# Designing a minibinder for an Asp23/Gls24 protein

The target is an Asp23/Gls24 family envelope stress response protein from Bacillota.

Target sequence: MASSNKQDLSNKDTYQSVISSIACGVASQVEGVASVSYEVGYNGPAFTPSRKKRTSAITVTLMDDMATIDIAINVYYGYVIPQVVCDMQEQIKQAVESSTYYKVKAINVFVAGVVFND

Starting binder: MSPEEIIDELAEKHIKDFESLGYDAKMIGKYKEDGKWIAILEAKRKNKPKIKMEIVFHRYSDGTEIILFKFLLEEEEEE

Predicted structure:
């Protein structure tokens, strides 16, 4: 087996990319979601331990046939944050489970900030 | 306000937000870990998955404050 370490990625890497793309696309279309990003935390007060700092807004963890999705968003001012998050979680779960063989074990949502839409 | 009072107010506000959406919501845990205050809310609604919300508040000695919201939607297998 030659060092084909980049061209033929494992099936897990492929599914992680697919699920991440689904989550990003769905989240961007949810009413009240301003962006999929850690941007506000980057510009705010000093944040907690940098070794847990993530530059990617979405992380997908696969174990057996289950997916855990960690996603960071910003919400528009004036929206009820639990409503936006619950709507997003339901839509992401439905899209992932209808488009893949994975079941969604958890969707962890970090609300990084609030954006004024005017 | 003390950090504990702030986490209490944050929890109360978000319970009311859940209730306005038709959920029965309550705080199911509150504790301090590594200098951070954590409140855990549980929200339930008929024919909807149960939601757990973690609210984390921390005030550093230099006055910097961090508030994080973490929402968990888990499909618990009936044990």
């Amino acid at each position: 087996m030659a060092s084909s370490n980049k061209q033929d990625l494992s099936n897990k890497d492929t599914y992680q990319s697919v699920i991440s793309s689904i989550a990003c696309g769905v989240a961007s279309q949810v009413e009240g979601v301003a962006s999929v990003s850690y941007e506000v935390g980057y510009n705010g007060p000093a944040f907690t331990p940098s070794r847990k700092k993530r530059t990617s807004a979405i992380t997908v963890t696969l174990m057996d046939d289950m997916a855990t999705i960690d996603i960071a968003i910003n919400v528009y001012y004036g929206y009820v944050i639990p409503q936006v998050v619950c709507d997003m979680q339901e839509q992401i779960k439905q899209a992932v489970e209808s488009s893949t063989y994975y079941k969604v074990k958890a969707i962890n949502v970090f609300v990084a900030g609030v954006v004024f839409n005017d | 306000m003390s950090p504990e009072e702030i986490i209490d107010e944050l929890a109360e506000k978000h319970i009311k937000d859940f209730e306005s959406l038709g959920y029965d919501a309550k705080m199911i845990g509150k504790y301090k870990e590594d200098g951070k205050w954590i409140a855990i809310l549980e929200a339930k609604r008929k024919n909807k998955p149960k939601i757990k919300m973690e609210i984390v508040f921390h005030r550093y000695s230099d006055g910097t404050e961090i508030i994080l919201f973490k929402f968990l939607l888990e499909e618990e297998e009936e044990e």

All structures and binding outcomes here are computational predictions, and none has been measured.

## 1. V56I and K70L

What do V56I in binder strand 3 and K70L in strand 4 do together?

Result: Predicted affinity increases, and this variant becomes the reference, the design on which substitutions are made and judged. The starting binder has no reliable placement, but now Ile56 meets target Tyr42 and Leu70 lies against target Phe110. Leucine plausibly suits an aromatic neighbor better than charged lysine, though neither substitution is tested alone.

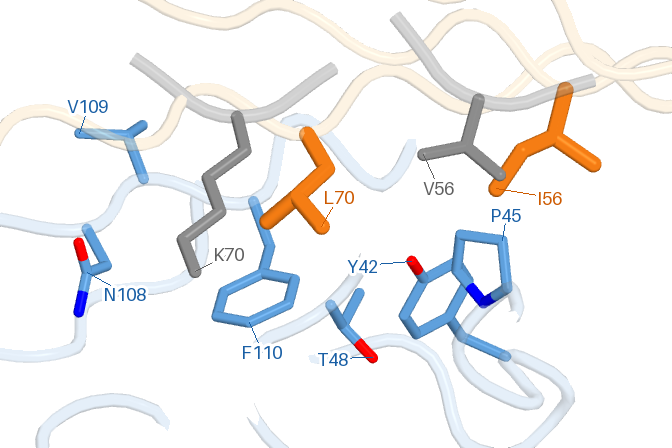
K70L and V56I, with old side chains gray, new ones orange, and target residues including Tyr42 and Phe110 blue. These views use one predicted model apiece and draw its polar contacts as dashes; the text counts only contacts that most of the models share.

## 2. D17Y, E74Y and E75S

Can the binder trade away three acidic side chains, through D17Y in helix 1 and E74Y and E75S in its tail?

Result: The calculation strongly disfavors this variant. In the reference, Asp17 rests against target Val80 and Pro82, Glu74 grazes target Lys105 and Ala106, and Glu75 shares a backbone hydrogen bond with that lysine. The variant cannot be placed reliably, and the cause could lie in either region.

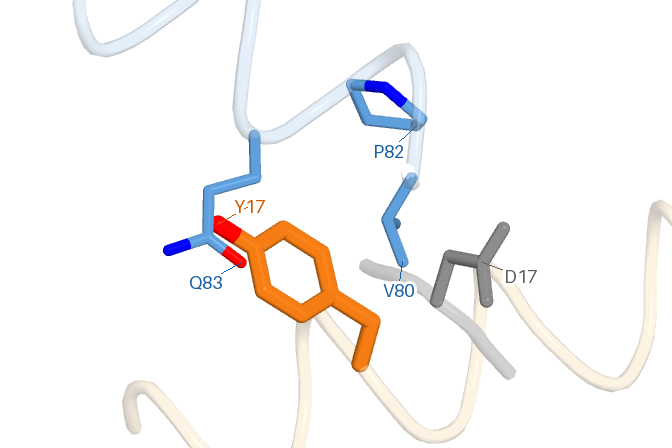
D17Y beside target Val80, Pro82 and Gln83.

## 3. D17W and E54H

What about D17W in the helix, with E54H in strand 3?

Result: Predicted affinity decreases sharply, and no dependable binding arrangement remains. Binder Glu54 only brushes target Phe47 and Thr48 in the reference. Tryptophan may crowd the spot where Asp17 meets target Val80 and Pro82, although E54H could contribute.

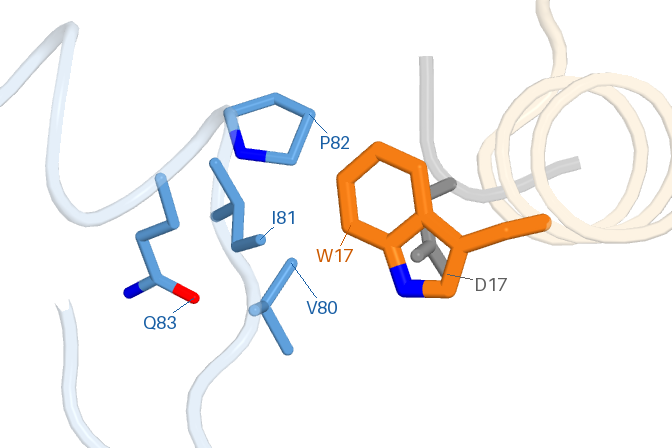
D17W with target Val80, Ile81, Pro82 and Gln83.

## 4. F18L

How does F18L, one step along the helix, fare alone?

Result: It is computed to be unfavorable. Binder Phe18 contacts target Pro82, whereas the leucine variant's placement is uncertain. Aromatic rings often stack well against proline, and the smaller leucine may lose that fit.

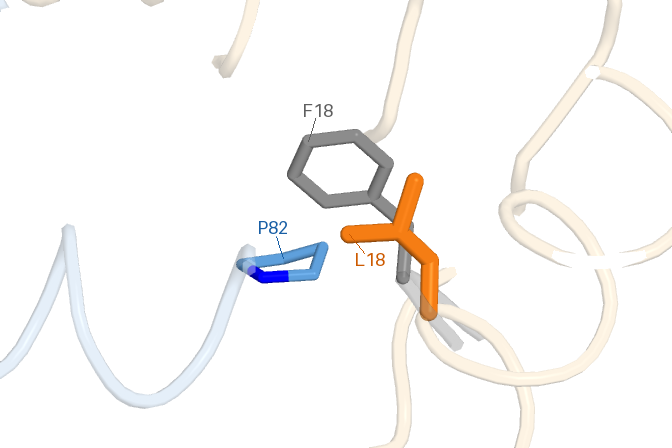
F18L next to target Pro82.

## 5. F18I and E33Y

Does F18I, paired with E33Y in strand 1, behave differently?

Result: This variant is expected to be a much weaker binder than the reference. No trustworthy complex emerges to replace the contact between Phe18 and target Pro82. Isoleucine also lacks the ring, and its branching can strain helices. Binder Glu33 has no persistent target contact, but its replacement could matter indirectly.

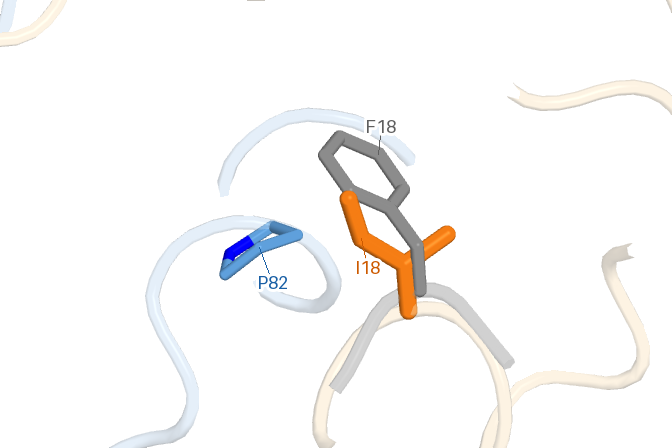
F18I next to target Pro82.

## 6. D17M and E74M

What happens with flexible methionines in the helix and tail, D17M and E74M?

Result: A large decrease in predicted affinity follows. Asp17's contacts with target Val80 and Pro82, and Glu74's faint ones with target Lys105 and Ala106, give way to an uncertain placement. Aspartate's shortness or charge may matter, but the pair cannot establish that.

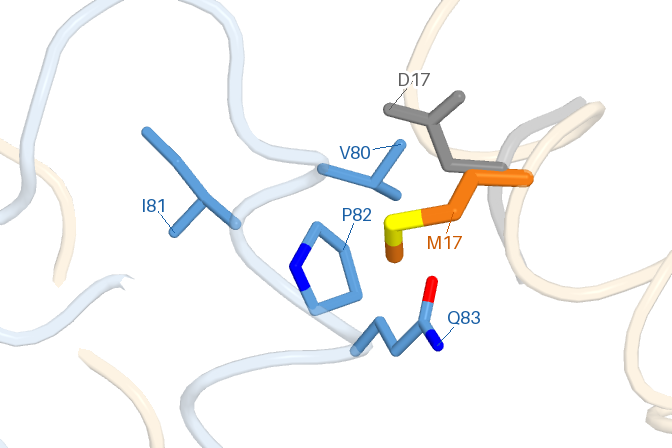
D17M, overlaid on the reference's pose, near target Val80, Ile81, Pro82 and Gln83.

## 7. L73Q

How does strand 4 respond to a polar side chain, L73Q?

Result: Predicted affinity increases greatly, making this the new reference. Leu73 touches target Gln89 and pairs its backbone with target Ile107. Gln73 hydrogen-bonds to Gln89 and the Ile107 backbone, contacts target Ala106, and uses its own backbone to bond to target Asn108.

An amide can donate and accept hydrogen bonds, which likely suits this polar patch. The gain appears to outweigh the loss of the backbone bond between binder Glu75 and target Lys105.

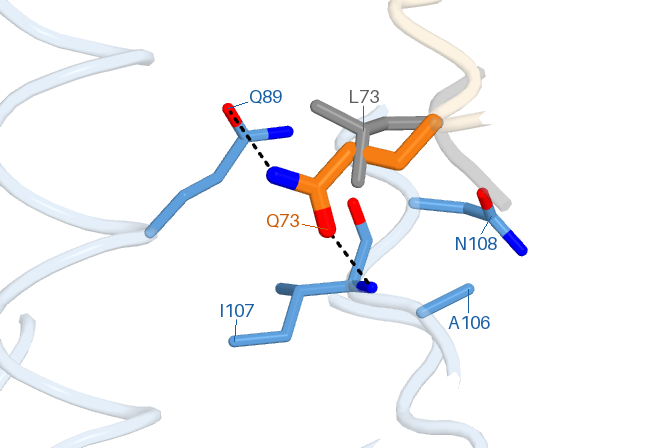
L73Q among target Gln89, Ala106, Ile107 and Asn108.

## 8. M53L, L68S and F69Y

What follows from M53L in strand 3 with L68S and F69Y in strand 4?

Result: The calculation favors the trio, and all three enter the reference. Binder position 53 makes no lasting target contact either way. Ser68, like leucine, meets target Phe110 and Ala112. Tyr69, like phenylalanine, lies against target Ile81 and Val111, with a backbone hydrogen bond to the latter. These unchanged contacts do not explain the gain.

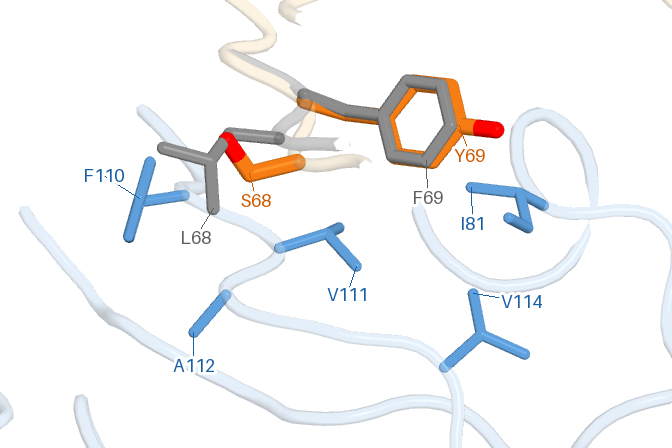
F69Y and L68S with target Ile81, Phe110, Val111 and Ala112.

## 9. E42I, R45K and I67V

Do E42I in strand 2, R45K in a loop and I67V in strand 4 shift the balance?

Result: Predicted affinity is essentially unchanged, so the reference stays. Binder positions 42 and 45 have no steady partner on the target before or after. Val67 skims target Ala112 and Gly113 as isoleucine does, so the lost methyl group probably contributes little.

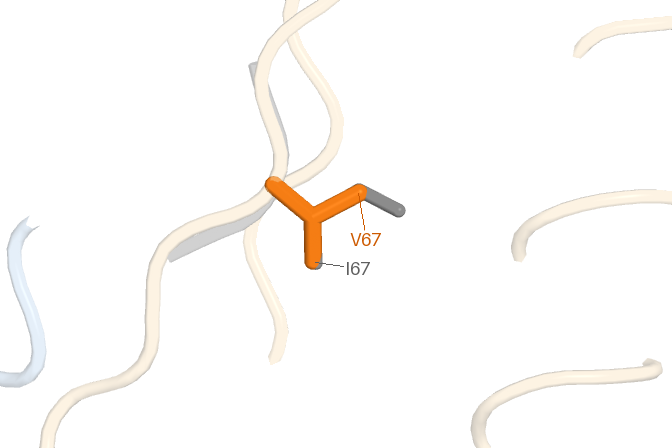
I67V, with no target residue close enough to draw.

## 10. L21V

What does shortening a helix side chain through L21V do?

Result: A weaker binder is expected. Leu21 reaches target Pro82 and Gln83, while Val21 keeps only Gln83. Losing the proline contact may matter, as may valine's branching close to the backbone, which suits helices poorly.

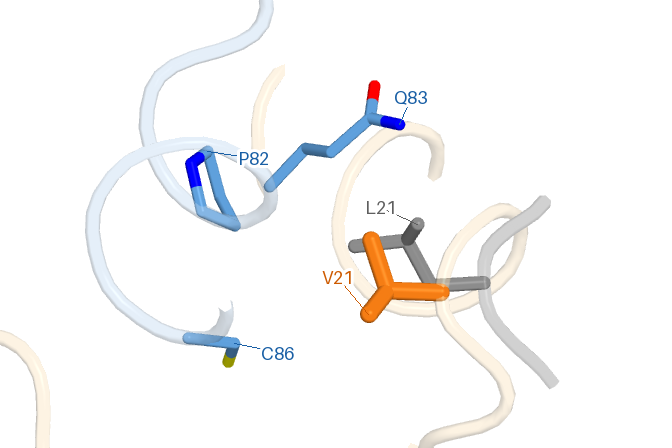
L21V near target Pro82, Gln83 and Cys86.

## 11. L72K

How is a positive charge in strand 4, L72K, received?

Result: The calculation is about neutral, and the reference keeps leucine. Contact with target Asn108 becomes fainter with Lys72, while binder Glu75 gains a salt bridge to target Lys105. The two effects may offset each other.

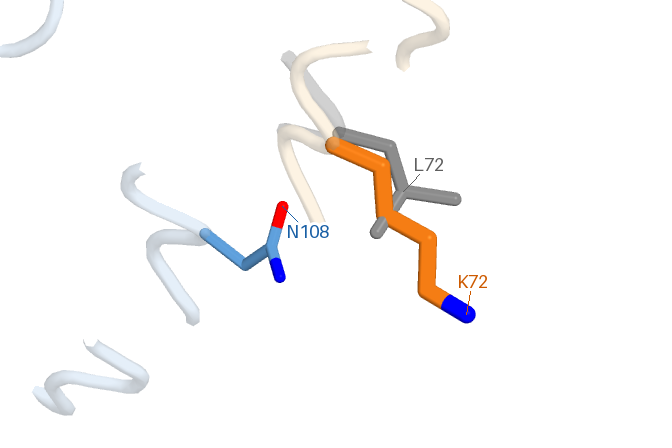
L72K beside target Asn108.

## 12. H14F

Does a more hydrophobic ring in the helix, H14F, make a difference?

Result: Predicted affinity holds about level, and the substitution is not kept. His14 contacts target Pro82, and Phe14 reaches target Ile81 as well. An added nonpolar contact does not guarantee a computed gain.

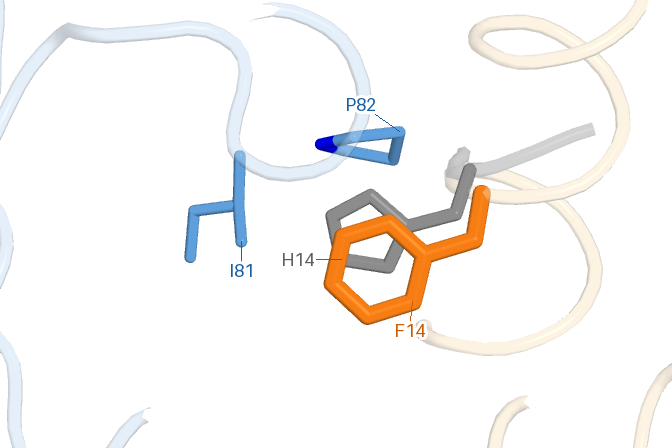
H14F with target Ile81 and Pro82.

## 13. D17F, F71V and L72A

What if D17F adds a ring to the helix while F71V and L72A trim strand 4?

Result: The combination is computed to be highly unfavorable, and the binder's position becomes unclear. In the reference, Phe71 nestles among target Ile81, Pro82, Val85 and Val111 and pairs its backbone with target Val109. Valine probably underfills this hydrophobic patch. However, Asp17 (against target Val80 and Pro82) and Leu72 (against target Asn108) also change, so the cause is unresolved.

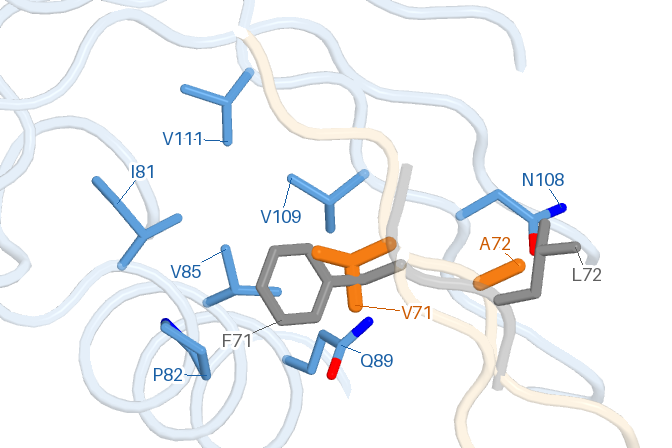
F71V and L72A with target residues including Ile81, Pro82, Val85, Asn108 and Val111.

## 14. D24S and M27Q

What comes of D24S and M27Q in strand 1?

Result: Little changes in predicted affinity, and the reference stands. Neither binder position engages the target consistently before or after, which likely explains the tolerance.

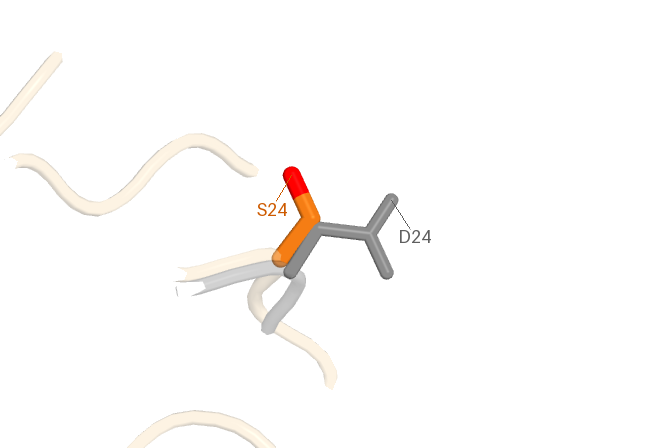
D24S, with no target residue near enough to show.

## 15. D17P and L21I

How does the helix take D17P together with L21I?

Result: The pair is disfavored by the calculation. Pro17 retains contact with target Val80 and Pro82, Ile21 adds target Cys86 to Pro82 and Gln83, and binder Ile66 newly meets target Tyr42. The contacts therefore do not explain the decrease. Helix strain might, since proline lacks a backbone hydrogen-bond donor and isoleucine branches like valine.

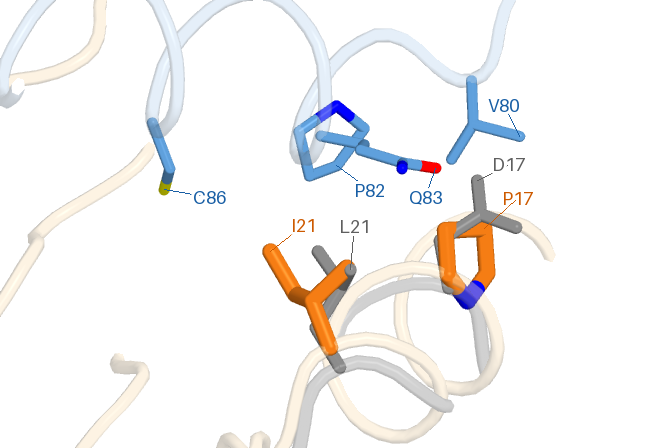
L21I and D17P with target Val80, Pro82, Gln83 and Cys86.

## 16. F18M, L70N and L72F

What is the effect of F18M in the helix with L70N and L72F in strand 4?

Result: Binding is expected to be about the same, and none is carried forward. Met18 preserves the contact with target Pro82, and Phe72 the one with target Asn108. Asn70 only grazes target Val109 and Phe110, whereas Leu70 rests against Phe110. A ring at binder position 18 thus seems dispensable in this combination, perhaps because long, flexible methionine can adapt to the proline.

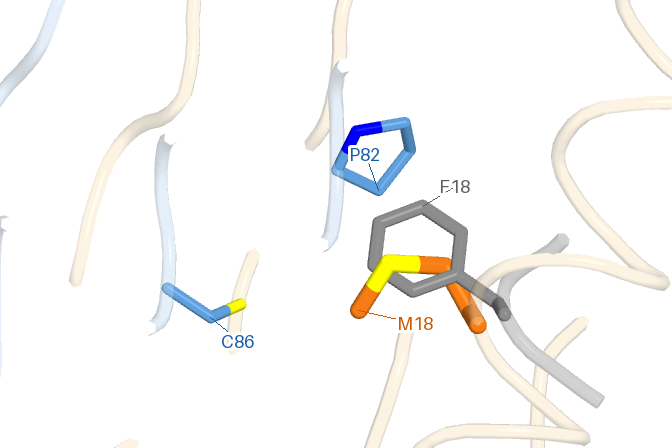
F18M near target Pro82 and Cys86.

## What this target wants from a binder

The best design is variant 8, carrying M53L, V56I, L68S, F69Y, K70L and L73Q. Its interface is modelled with confidence, and its predicted affinity is far above that of the start.

Final binder: MSPEEIIDELAEKHIKDFESLGYDAKMIGKYKEDGKWIAILEAKRKNKPKIKLEIIFHRYSDGTEIISYLFLQEEEEEE

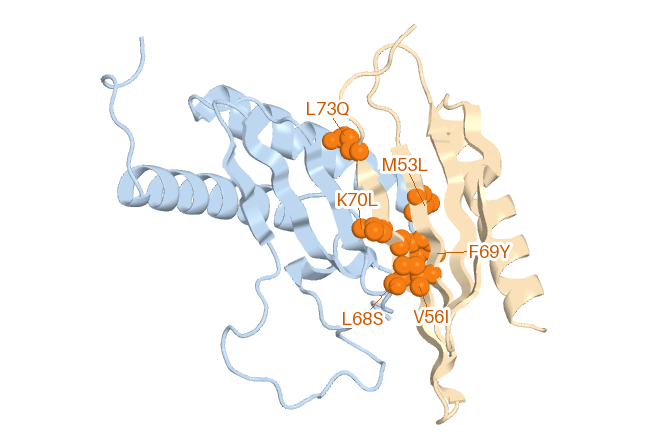
The final complex, with the target pale blue, the binder pale orange, and side chains that differ from the start as orange spheres.

The predictions favor a binder strand that pairs with the target's strand, through backbone bonds from Tyr69 to target Val111 and from Phe71 to target Val109. Both aromatic side chains cover the hydrophobic patch around target Ile81. Leu70 meets target Phe110, though positions 70 and 72 tolerate some change. The clearest single gain comes from glutamine at 73, which offers hydrogen bonds near target Gln89 and Ile107.

They also favor a helix that surrounds target Pro82, with histidine or phenylalanine at 14, aspartate at 17, phenylalanine or possibly methionine at 18, and leucine at 21. In the binder's loops, Tyr23 contacts target Cys86 and Lys48 forms a salt bridge with target Glu90, although neither is varied.

The calculations argue against leucine at binder position 18 and valine at 21. Isoleucine at either position, shrinking Phe71 and replacing Asp17 also look risky, but that evidence comes only from combined substitutions.